A binder for this site on the TLDc domain-containing protein of Rhizophagus irregularis faced two chemical tasks. It had to cover aromatic and aliphatic side chains on the target's strands, and it had to suit the mixed charged, polar and nonpolar groups on the neighbouring helices and loops. Every structure and binding effect described here was computed, not measured.

Target sequence: MERTLHGFIPLVRFYHIPSDVFFYKVLPYRKLLPKQLVYEITEYNMKDNLYYNFENIPYNFNLLYRASREGMDTKQFRNNCNNKGATIVITQVKGTNQIIGGYNPLVWDSSNSTKATTDSFIFSFADKKDINTAIIGRVKNTNSAIFCAGTLGPAFGPGADLYCTSGKQWKCSSQNHYYSINLPFRTFFAEDYEVFQVIKKQSIG

Starting binder sequence: MTIDEVKKLFEQLILAAYAVYQQRLRKKKDDDDDDDDDKKKIKEEYIKTLRSIYRLGHRLFREAWNKEQQ

Co-folded model of the target and the binder:
């Protein structure tokens, strides 16, 4: 009797599992579950659950580098950010509320090589206070998603689509060679930029 | 978009929004201004942003779900 009850408990509890467990560990296997159940639990987690609010986000962000404090030279970026795992880069366009940035799930180093990933992205907010101005550029050419140059700051693709050539000067491409995004500038100067280490919290399954 | 692509976009938007929120909070602390009203406003704007992301994600999920069932 106990062994039979233990066999059915996971199915009964789908409505009570945390959203991150559902999205990462259950949803990929959705073909093994009743379609209506998958739909209802996904609706519940998307509509009524604040999984990604400021208290429940499954990541810790540690500031590694702020160009205005640590020095604007790309050498200072590499000194502070090399070999620190996954990072997110946030650049404020000088004299505006515009944000341009990117997520590197791998690493920065000085290998002078490209690194492959399906999970990096570039983002832009024309107004950092308004999600309706947000643009996400997912990686298109996965084999060249991250460029770890010995002379550059952060680089999302080799020579395009977004990279830092000096402490305050950034370059963009309107040709979207490596990422599916059209940025409105060919170059821009940063008011400042910051690099955060992104560490996944270990408190959930 | 597939369900997996919608999920990925949803997570990317949340991650970007949270990063901007953290940057705004850290700059407010660095100004040596302990104005709790400013921090509260930044938090409220972030929460509004999250709700907008959820609304978008929910709409895109429904569209992707309907396509997968066809």
């Amino acid at each position: 009797m106990e062994r039979t009850l233990h066999g059915f408990i996971p199915l009964v509890r789908f409505y009570h599992i945390p959203s991150d467990v559902f999205f990462y560990k259950v949803l990929p296997y959705r073909k093994l579950l009743p379609k209506q159940l998958v739909y209802e639990i996904t609706e519940y987690n998307m509509k009524d659950n604040l999984y990604y609010n400021f208290e429940n986000i499954p990541y810790n962000f540690n500031l590694l580098y702020r160009a205005s404090r640590e020095g604007m030279d790309t050498k200072q970026f590499r000194n502070n950010c090399n070999n620190k795992g996954a990072t997110i880069v946030i650049t404020q366009v000088k004299g505006t509320n515009q944000i341009i940035g990117g997520y590197n799930p791998l690493v920065w180093d000085s290998s002078n090589s490209t690194k492959a990933t399906t999970d990096s992205f570039i983002f832009s907010f024309a107004d950092k206070k308004d999600i309706n101005t947000a643009i996400i550029g997912r990686v298109k050419n996965t084999n060249s998603a991250i460029f770890c140059a010995g002379t550059l700051g952060p680089a999302f693709g080799p020579g395009a689509d977004l990279y830092c050539t000096s402490g305050k000067q950034w370059k963009c491409s309107s040709q979207n060679h490596y990422y599916s995004i059209n940025l409105p500038f060919r170059t821009f100067f940063a008011e400042d930029y910051e690099v955060f280490q992104v560490i996944k919290k270990q408190s959930i399954g | 978009m597939t369900i997996d692509e919608v999920k990925k976009l949803f997570e990317q938007l949340i991650l970007a929004a949270y990063a901007v929120y953290q940057q705004r909070l850290r700059k407010k602390k660095d100004d040596d201004d302990d104005d709790d009203d400013d921090k509260k406003k930044i938090k409220e704007e972030y929460i509004k942003t999250l709700r907008s992301i959820y609304r978008l994600g929910h709409r895109l999920f429904r569209e992707a779900w309907n396509k997968e069932q066809q």

The 70-residue minibinder used two helices. Helix 1 laid L15, A16, A19 and V20 against the target's strands, while helix 2 reached target helices through residues such as Y54, H58 and W65. Each variant was built on the current lead, initially the starting binder, and compared with it.

## Variant 1: M1Q, K8R, Y21W, E68D

With M1Q, K8R, Y21W and E68D, the binder was predicted to bind more weakly. In the lead, binder K8 paired with target D119 and hydrogen-bonded to the T118 backbone, binder Y21 rested on target F54, and binder E68 paired with target R30. The swaps at 8 and 68 kept charge but altered reach, which can matter to a salt bridge. No reliable bound structure emerged, so the cause stayed open.

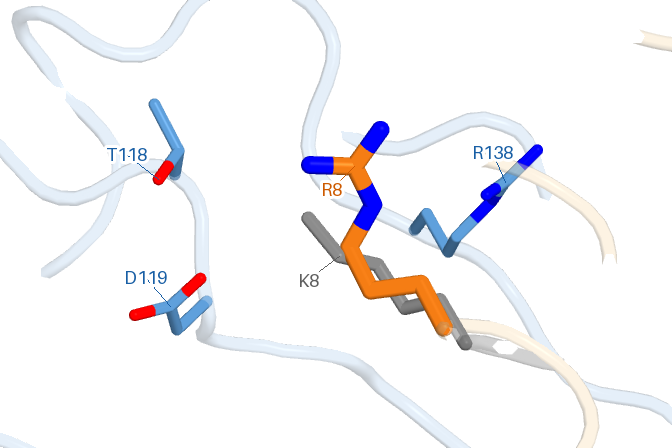
The K8R swap, with the old side chain in gray, the new one in orange, and target T118, D119 and R138 in blue. Dashes in these pictures mark polar contacts in a single prediction; only those that persist from model to model count as bonds in the text.

## Variant 2: V20I

V20I left predicted binding about the same. In helix 1, the slightly larger isoleucine kept valine's contact with target F125 and also reached I99, while binder H58 lost touch with target M46. The site appeared to have room for an extra carbon without rewarding it, and the swap was not kept.

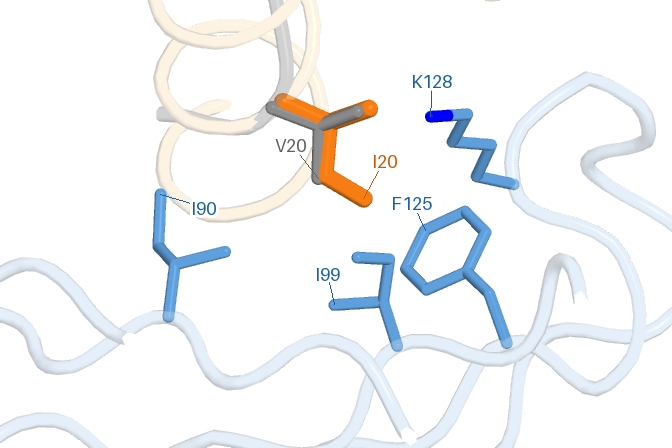
V20I beside target I90, I99, F125 and K128.

## Variant 3: E5R, L9V, E68K

The variant carrying E5R, L9V and E68K was predicted to bind far more weakly. Binder E5 had grazed target R138, L9 had covered target I136, and E68 had formed a salt bridge with target R30. Placing positive charges near two arginines may have caused repulsion, but the variant could not be positioned reliably enough to tell.

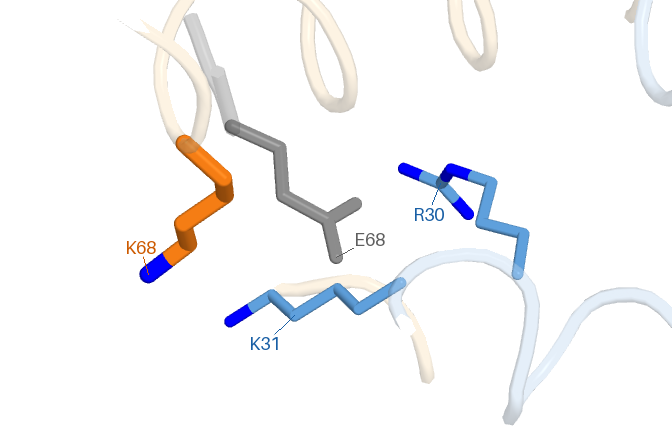
E68K near target R30 and K31.

## Variant 4: K8R, Y18E, A19L, Q23N

Combining K8R, Y18E, A19L and Q23N in helix 1 gave a binder predicted to bind much more weakly. In the lead, Y18 lay on target I57 and F61, A19 on target F61, I88 and I90, and Q23 on target I90. Leucine might have crowded alanine's niche, and glutamate might have buried a charge against nonpolar surface. Without a dependable model of the complex, both remained guesses.

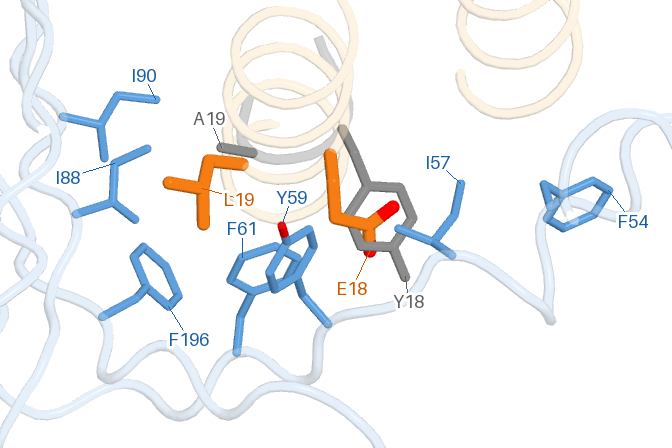
A19L and Y18E among target residues including I57, F61, I88 and I90.

## Variant 5: Y18N, V20I, Q22I, F61L

With Y18N, V20I, Q22I and F61L, the binder was predicted to bind far more tightly, and it became the current lead. In helix 1, N18 kept tyrosine's contacts with target I57 and F61 and added a hydrogen bond to target N53. Binder I22 covered the same nonpolar pair, where glutamine had made no lasting contact, and I20 stayed on target F125. In helix 2, L61 retained target T42 but gave up Y39. The unchanged binder Q23 gained a hydrogen bond to target E194 and contact with F196.

Extra nonpolar burial and new hydrogen bonds plausibly outweighed the losses, which included the bond from binder E11 to target Y24. No single swap could be credited, although V20I alone had made little difference.

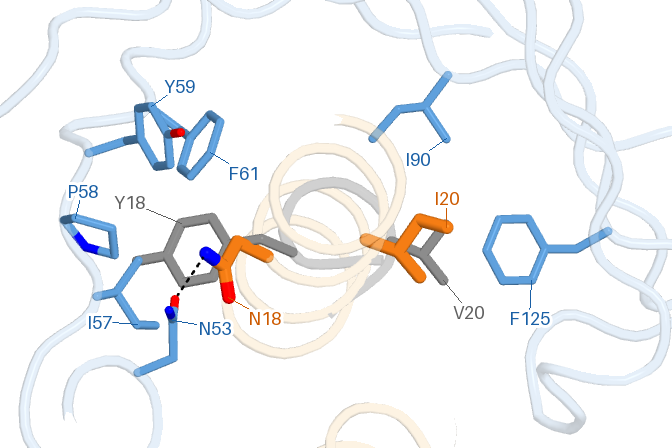
Y18N and V20I with target residues including N53, I57, F61 and F125.

## Variant 6: I3M

After I3M, the binder was predicted to bind about as tightly as before. Near the start of helix 1, methionine settled against target R30, which isoleucine had only brushed. Elsewhere, binder K27 came close to the like-charged target R66. The added contact brought no evident net benefit, and the lead kept I3.

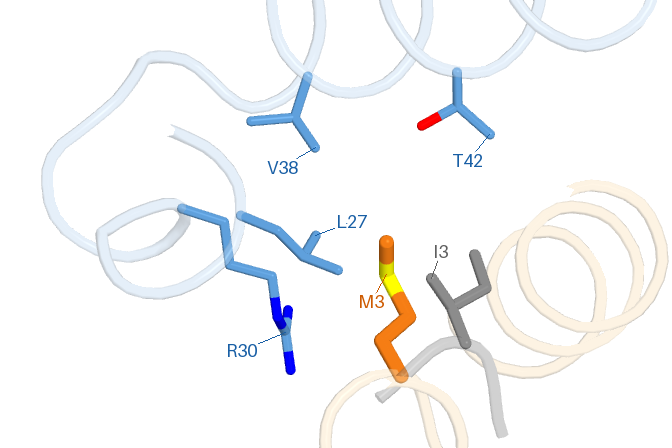
I3M near target L27, R30, V38 and T42.

## Variant 7: R24D

The single swap R24D gave a variant predicted to bind more tightly. Arginine in helix 1 had held a positive charge close to target K128 and K129, whereas aspartate formed a salt bridge with K128. Turning repulsion into attraction was the likely reason for the gain, which came even though binder K27 lost its bridge to target D192. This variant became the current lead.

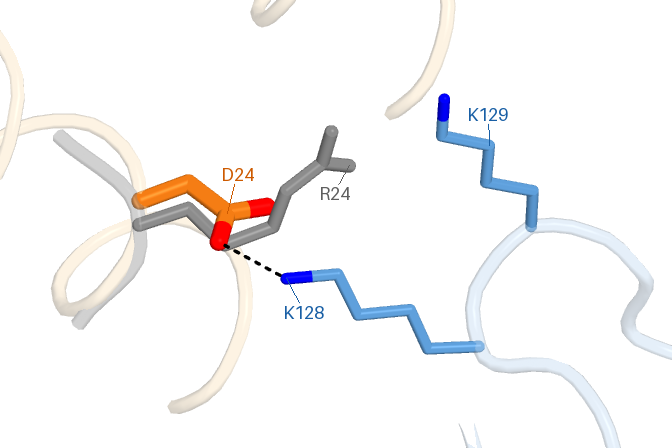
R24D beside target K128 and K129.

## Variant 8: M1Y, E5L, K8T, S52I

Once M1Y, E5L, K8T and S52I were introduced, the binder was predicted to bind far more weakly. Binder M1 and E5 had skimmed target R138, and S52 had touched target I131. Threonine, short and neutral, could not reproduce the salt bridge from binder K8 to target D119. That was one possible cause, but the variant's placement was too uncertain to confirm it.

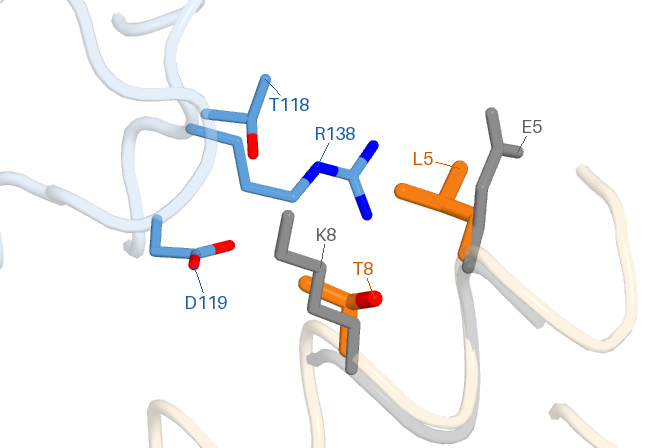
K8T and E5L near target T118, D119 and R138, with the variant laid onto the earlier design's pose.

## Variant 9: L9E, L13S, K27R

L9E, L13S and K27R, all in helix 1, produced a binder predicted to bind more tightly, and all three were carried forward. Binder E9 kept leucine's contact with target I136 and added a salt bridge to R138, while the smaller S13 still touched target I136. Where binder K27 had only grazed target Q92 and E194, R27 bridged to both D192 and E194, despite lying near target R66.

Arginine's broad charged group suits a pair of carboxylates. Better charge matching probably helped, although the swaps were not tested separately.

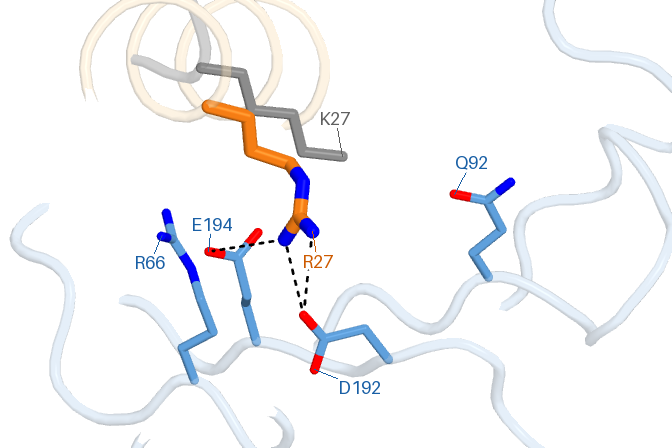
K27R among target R66, Q92, D192 and E194.

## Variant 10: I14D

The I14D variant was predicted to bind more weakly. Isoleucine in helix 1 had leaned on target N53, whereas aspartate hydrogen-bonded to target Y24. The binder shifted, with its I3 and K7 leaving target T42 for R30 and L27, respectively. One new hydrogen bond may not have repaid the cost of stripping water from a carboxylate and disturbing the fit.

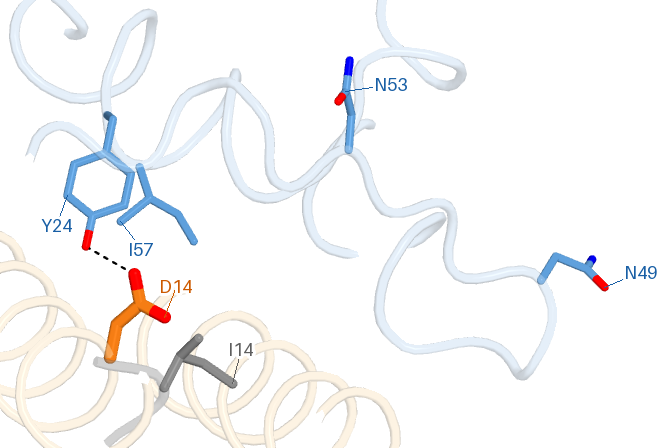
I14D with target Y24, N49, N53 and I57.

## Variant 11: L50K

With L50K in helix 2, the binder was predicted to bind more weakly. Leucine had lain against target N53 and F54, and lysine exchanged that packing for a hydrogen bond to the target N49 backbone. Binder N18 and Y46 also lost their hydrogen bonds to target N53, suggesting that the leucine had supported a small network around it.

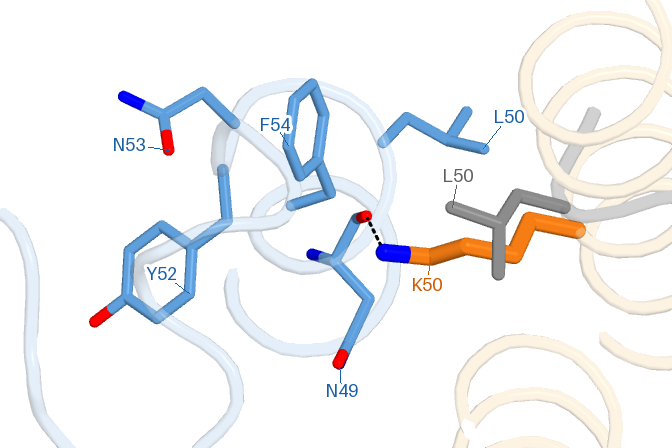
Binder L50K beside target N49, L50, Y52, N53 and F54.

## Variant 12: I3V, E5I, L15A, R26Q

Together, I3V, E5I, L15A and R26Q yielded a variant predicted to bind much more weakly. Binder L15 had sat among the target aromatics Y59, F61, Y103 and F121, while R26 lay on target L63 and F196, and I3 on target T42. Alanine would probably have left the aromatic pocket underfilled, but no trustworthy complex was obtained and the other swaps may have contributed.

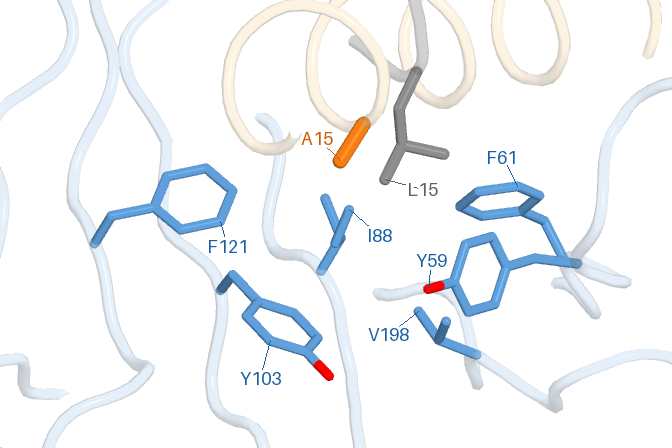
L15A amid target Y59, F61, I88, Y103, F121 and V198.

## Variant 13: E11S, Y21M, Y46S, R51K

The binder bearing E11S, Y21M, Y46S and R51K was predicted to bind far more weakly. In helix 2, Y46 had hydrogen-bonded to the target N53 backbone and covered I57, but serine made no stable contact. Binder K51 lost arginine's hold on target F54. In helix 1, position 11 remained marginal, and M21 kept target I57 while adding F54. The helix 2 losses therefore seemed the likelier cause.

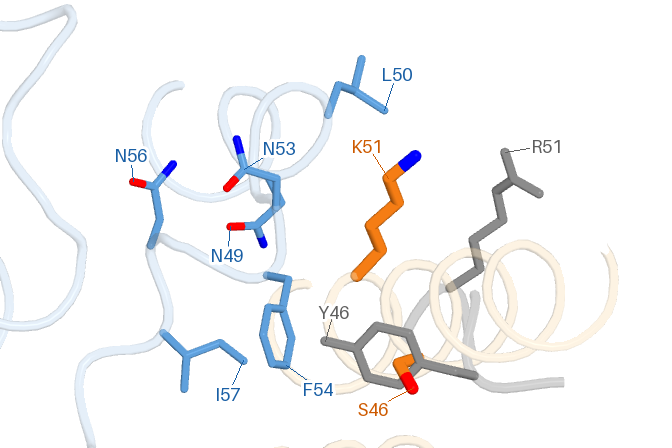
R51K and Y46S near target residues including N53, F54 and I57.

## Variant 14: Q23V, H58Y, E68D

After Q23V, H58Y and E68D, the binder was predicted to bind much more weakly. Binder V23 kept target I90 but lost F196 and the hydrogen bond to E194. Binder Y58 abandoned histidine's bond to target E43 for one to S19, pressing against F22, F23 and other target residues, and the binder shifted. Its D68 found no steady partner. The broader packing by tyrosine apparently did not offset the lost polar pairings and altered seating.

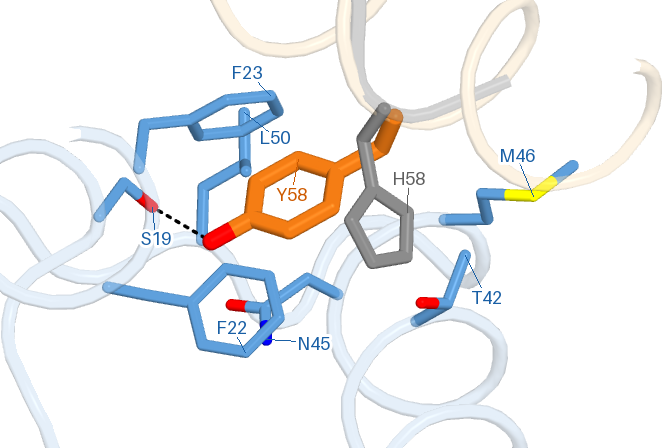
H58Y near target S19, F22, F23 and T42, with the old binder laid onto the new pose.

## Variant 15: K8D, L50K, S52A

K8D, L50K and S52A gave a variant predicted to bind more weakly. Binder D8 lost lysine's links to target T118 and D119, K50 only brushed target N53 and F54, and A52 kept target I131 but lacked the hydroxyl that had bonded to N132. The bridge from binder E9 to target R138 also disappeared. Since L50K had been unfavorable alone, the cost of the other two swaps was unclear.

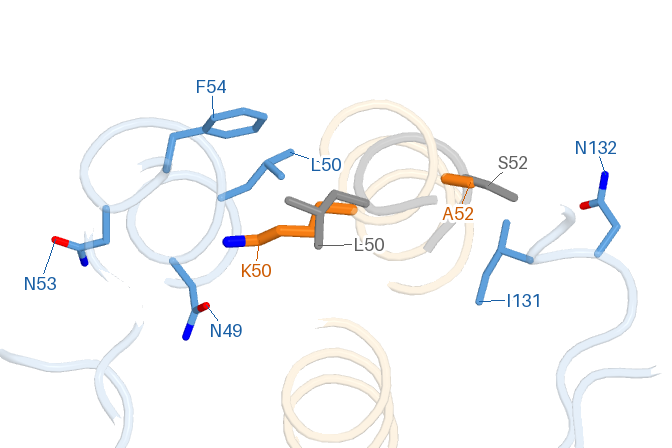
Binder L50K and S52A with target residues including N53, F54, I131 and N132.

## Variant 16: L15F, Y46H, Y54S

With L15F, Y46H and Y54S, the binder was predicted to bind more weakly. Binder F15 stayed in the aromatic pocket and additionally reached target I88 and V198. In helix 2, however, H46 lost tyrosine's contacts with target N53 and I57, and S54 gave up most of the packing against target M46, K47 and L50. Those losses could have masked either a benefit or a penalty from phenylalanine.

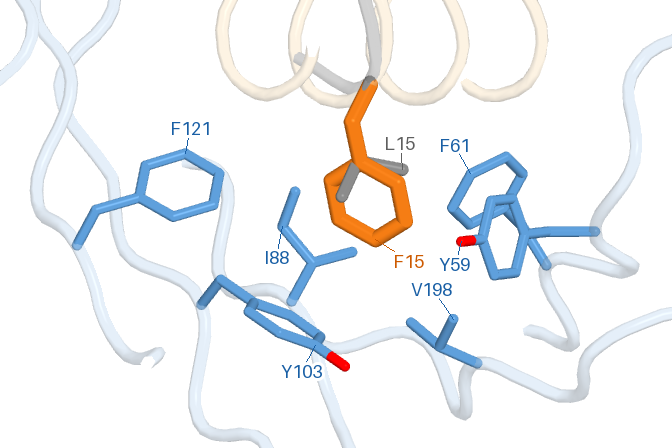
L15F amid target Y59, F61, I88, Y103, F121 and V198.

## The resulting binder

The best design was variant 9, predicted to bind far more tightly than the starting binder and modelled with a confident interface. It carried Y18N, V20I, Q22I and F61L, then R24D, then L9E, L13S and K27R.

Final sequence: MTIDEVKKEFEQSILAANAIYIQDLRRKKDDDDDDDDDKKKIKEEYIKTLRSIYRLGHRLLREAWNKEQQ

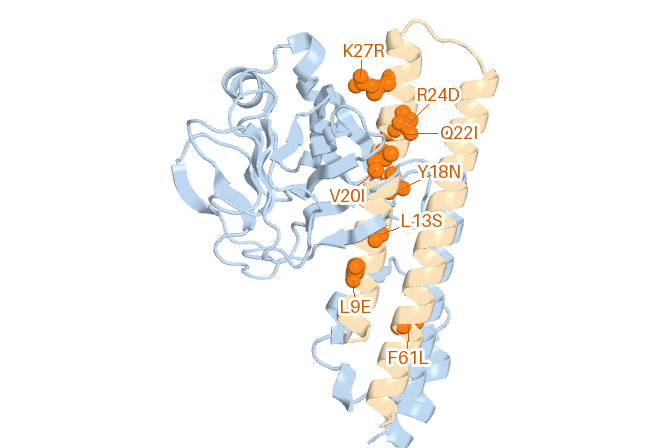
The whole final complex, with the target in pale blue, the binder in pale orange and side chains that differ from the start as orange spheres.

## What this target wanted

The predictions favored a nonpolar face on binder helix 1: leucine at 15 in the aromatic pocket, small residues at 16 and 19, and branched aliphatic ones at 20 and 22. Beside these, amides at 18 and 23 supplied hydrogen bonds to target N53 and E194.

Around that core, they favored complementary charges. An acid at binder 24, facing target K128, had the clearest support. Evidence for an acid at 9 facing target R138, lysine at 8 facing target D119, and arginine at 27 facing target D192 and E194 came only from combined swaps.

On helix 2, the predictions favored leucine at 50 against target N53 and F54 and, less directly, keeping binder Y46, Y54 and H58. Single swaps argued against aspartate at 14 and lysine at 50, even though each made a new hydrogen bond. Combined swaps suggested also avoiding smaller side chains at binder 15, 46 and 54, and bulkier ones at 19 and 58.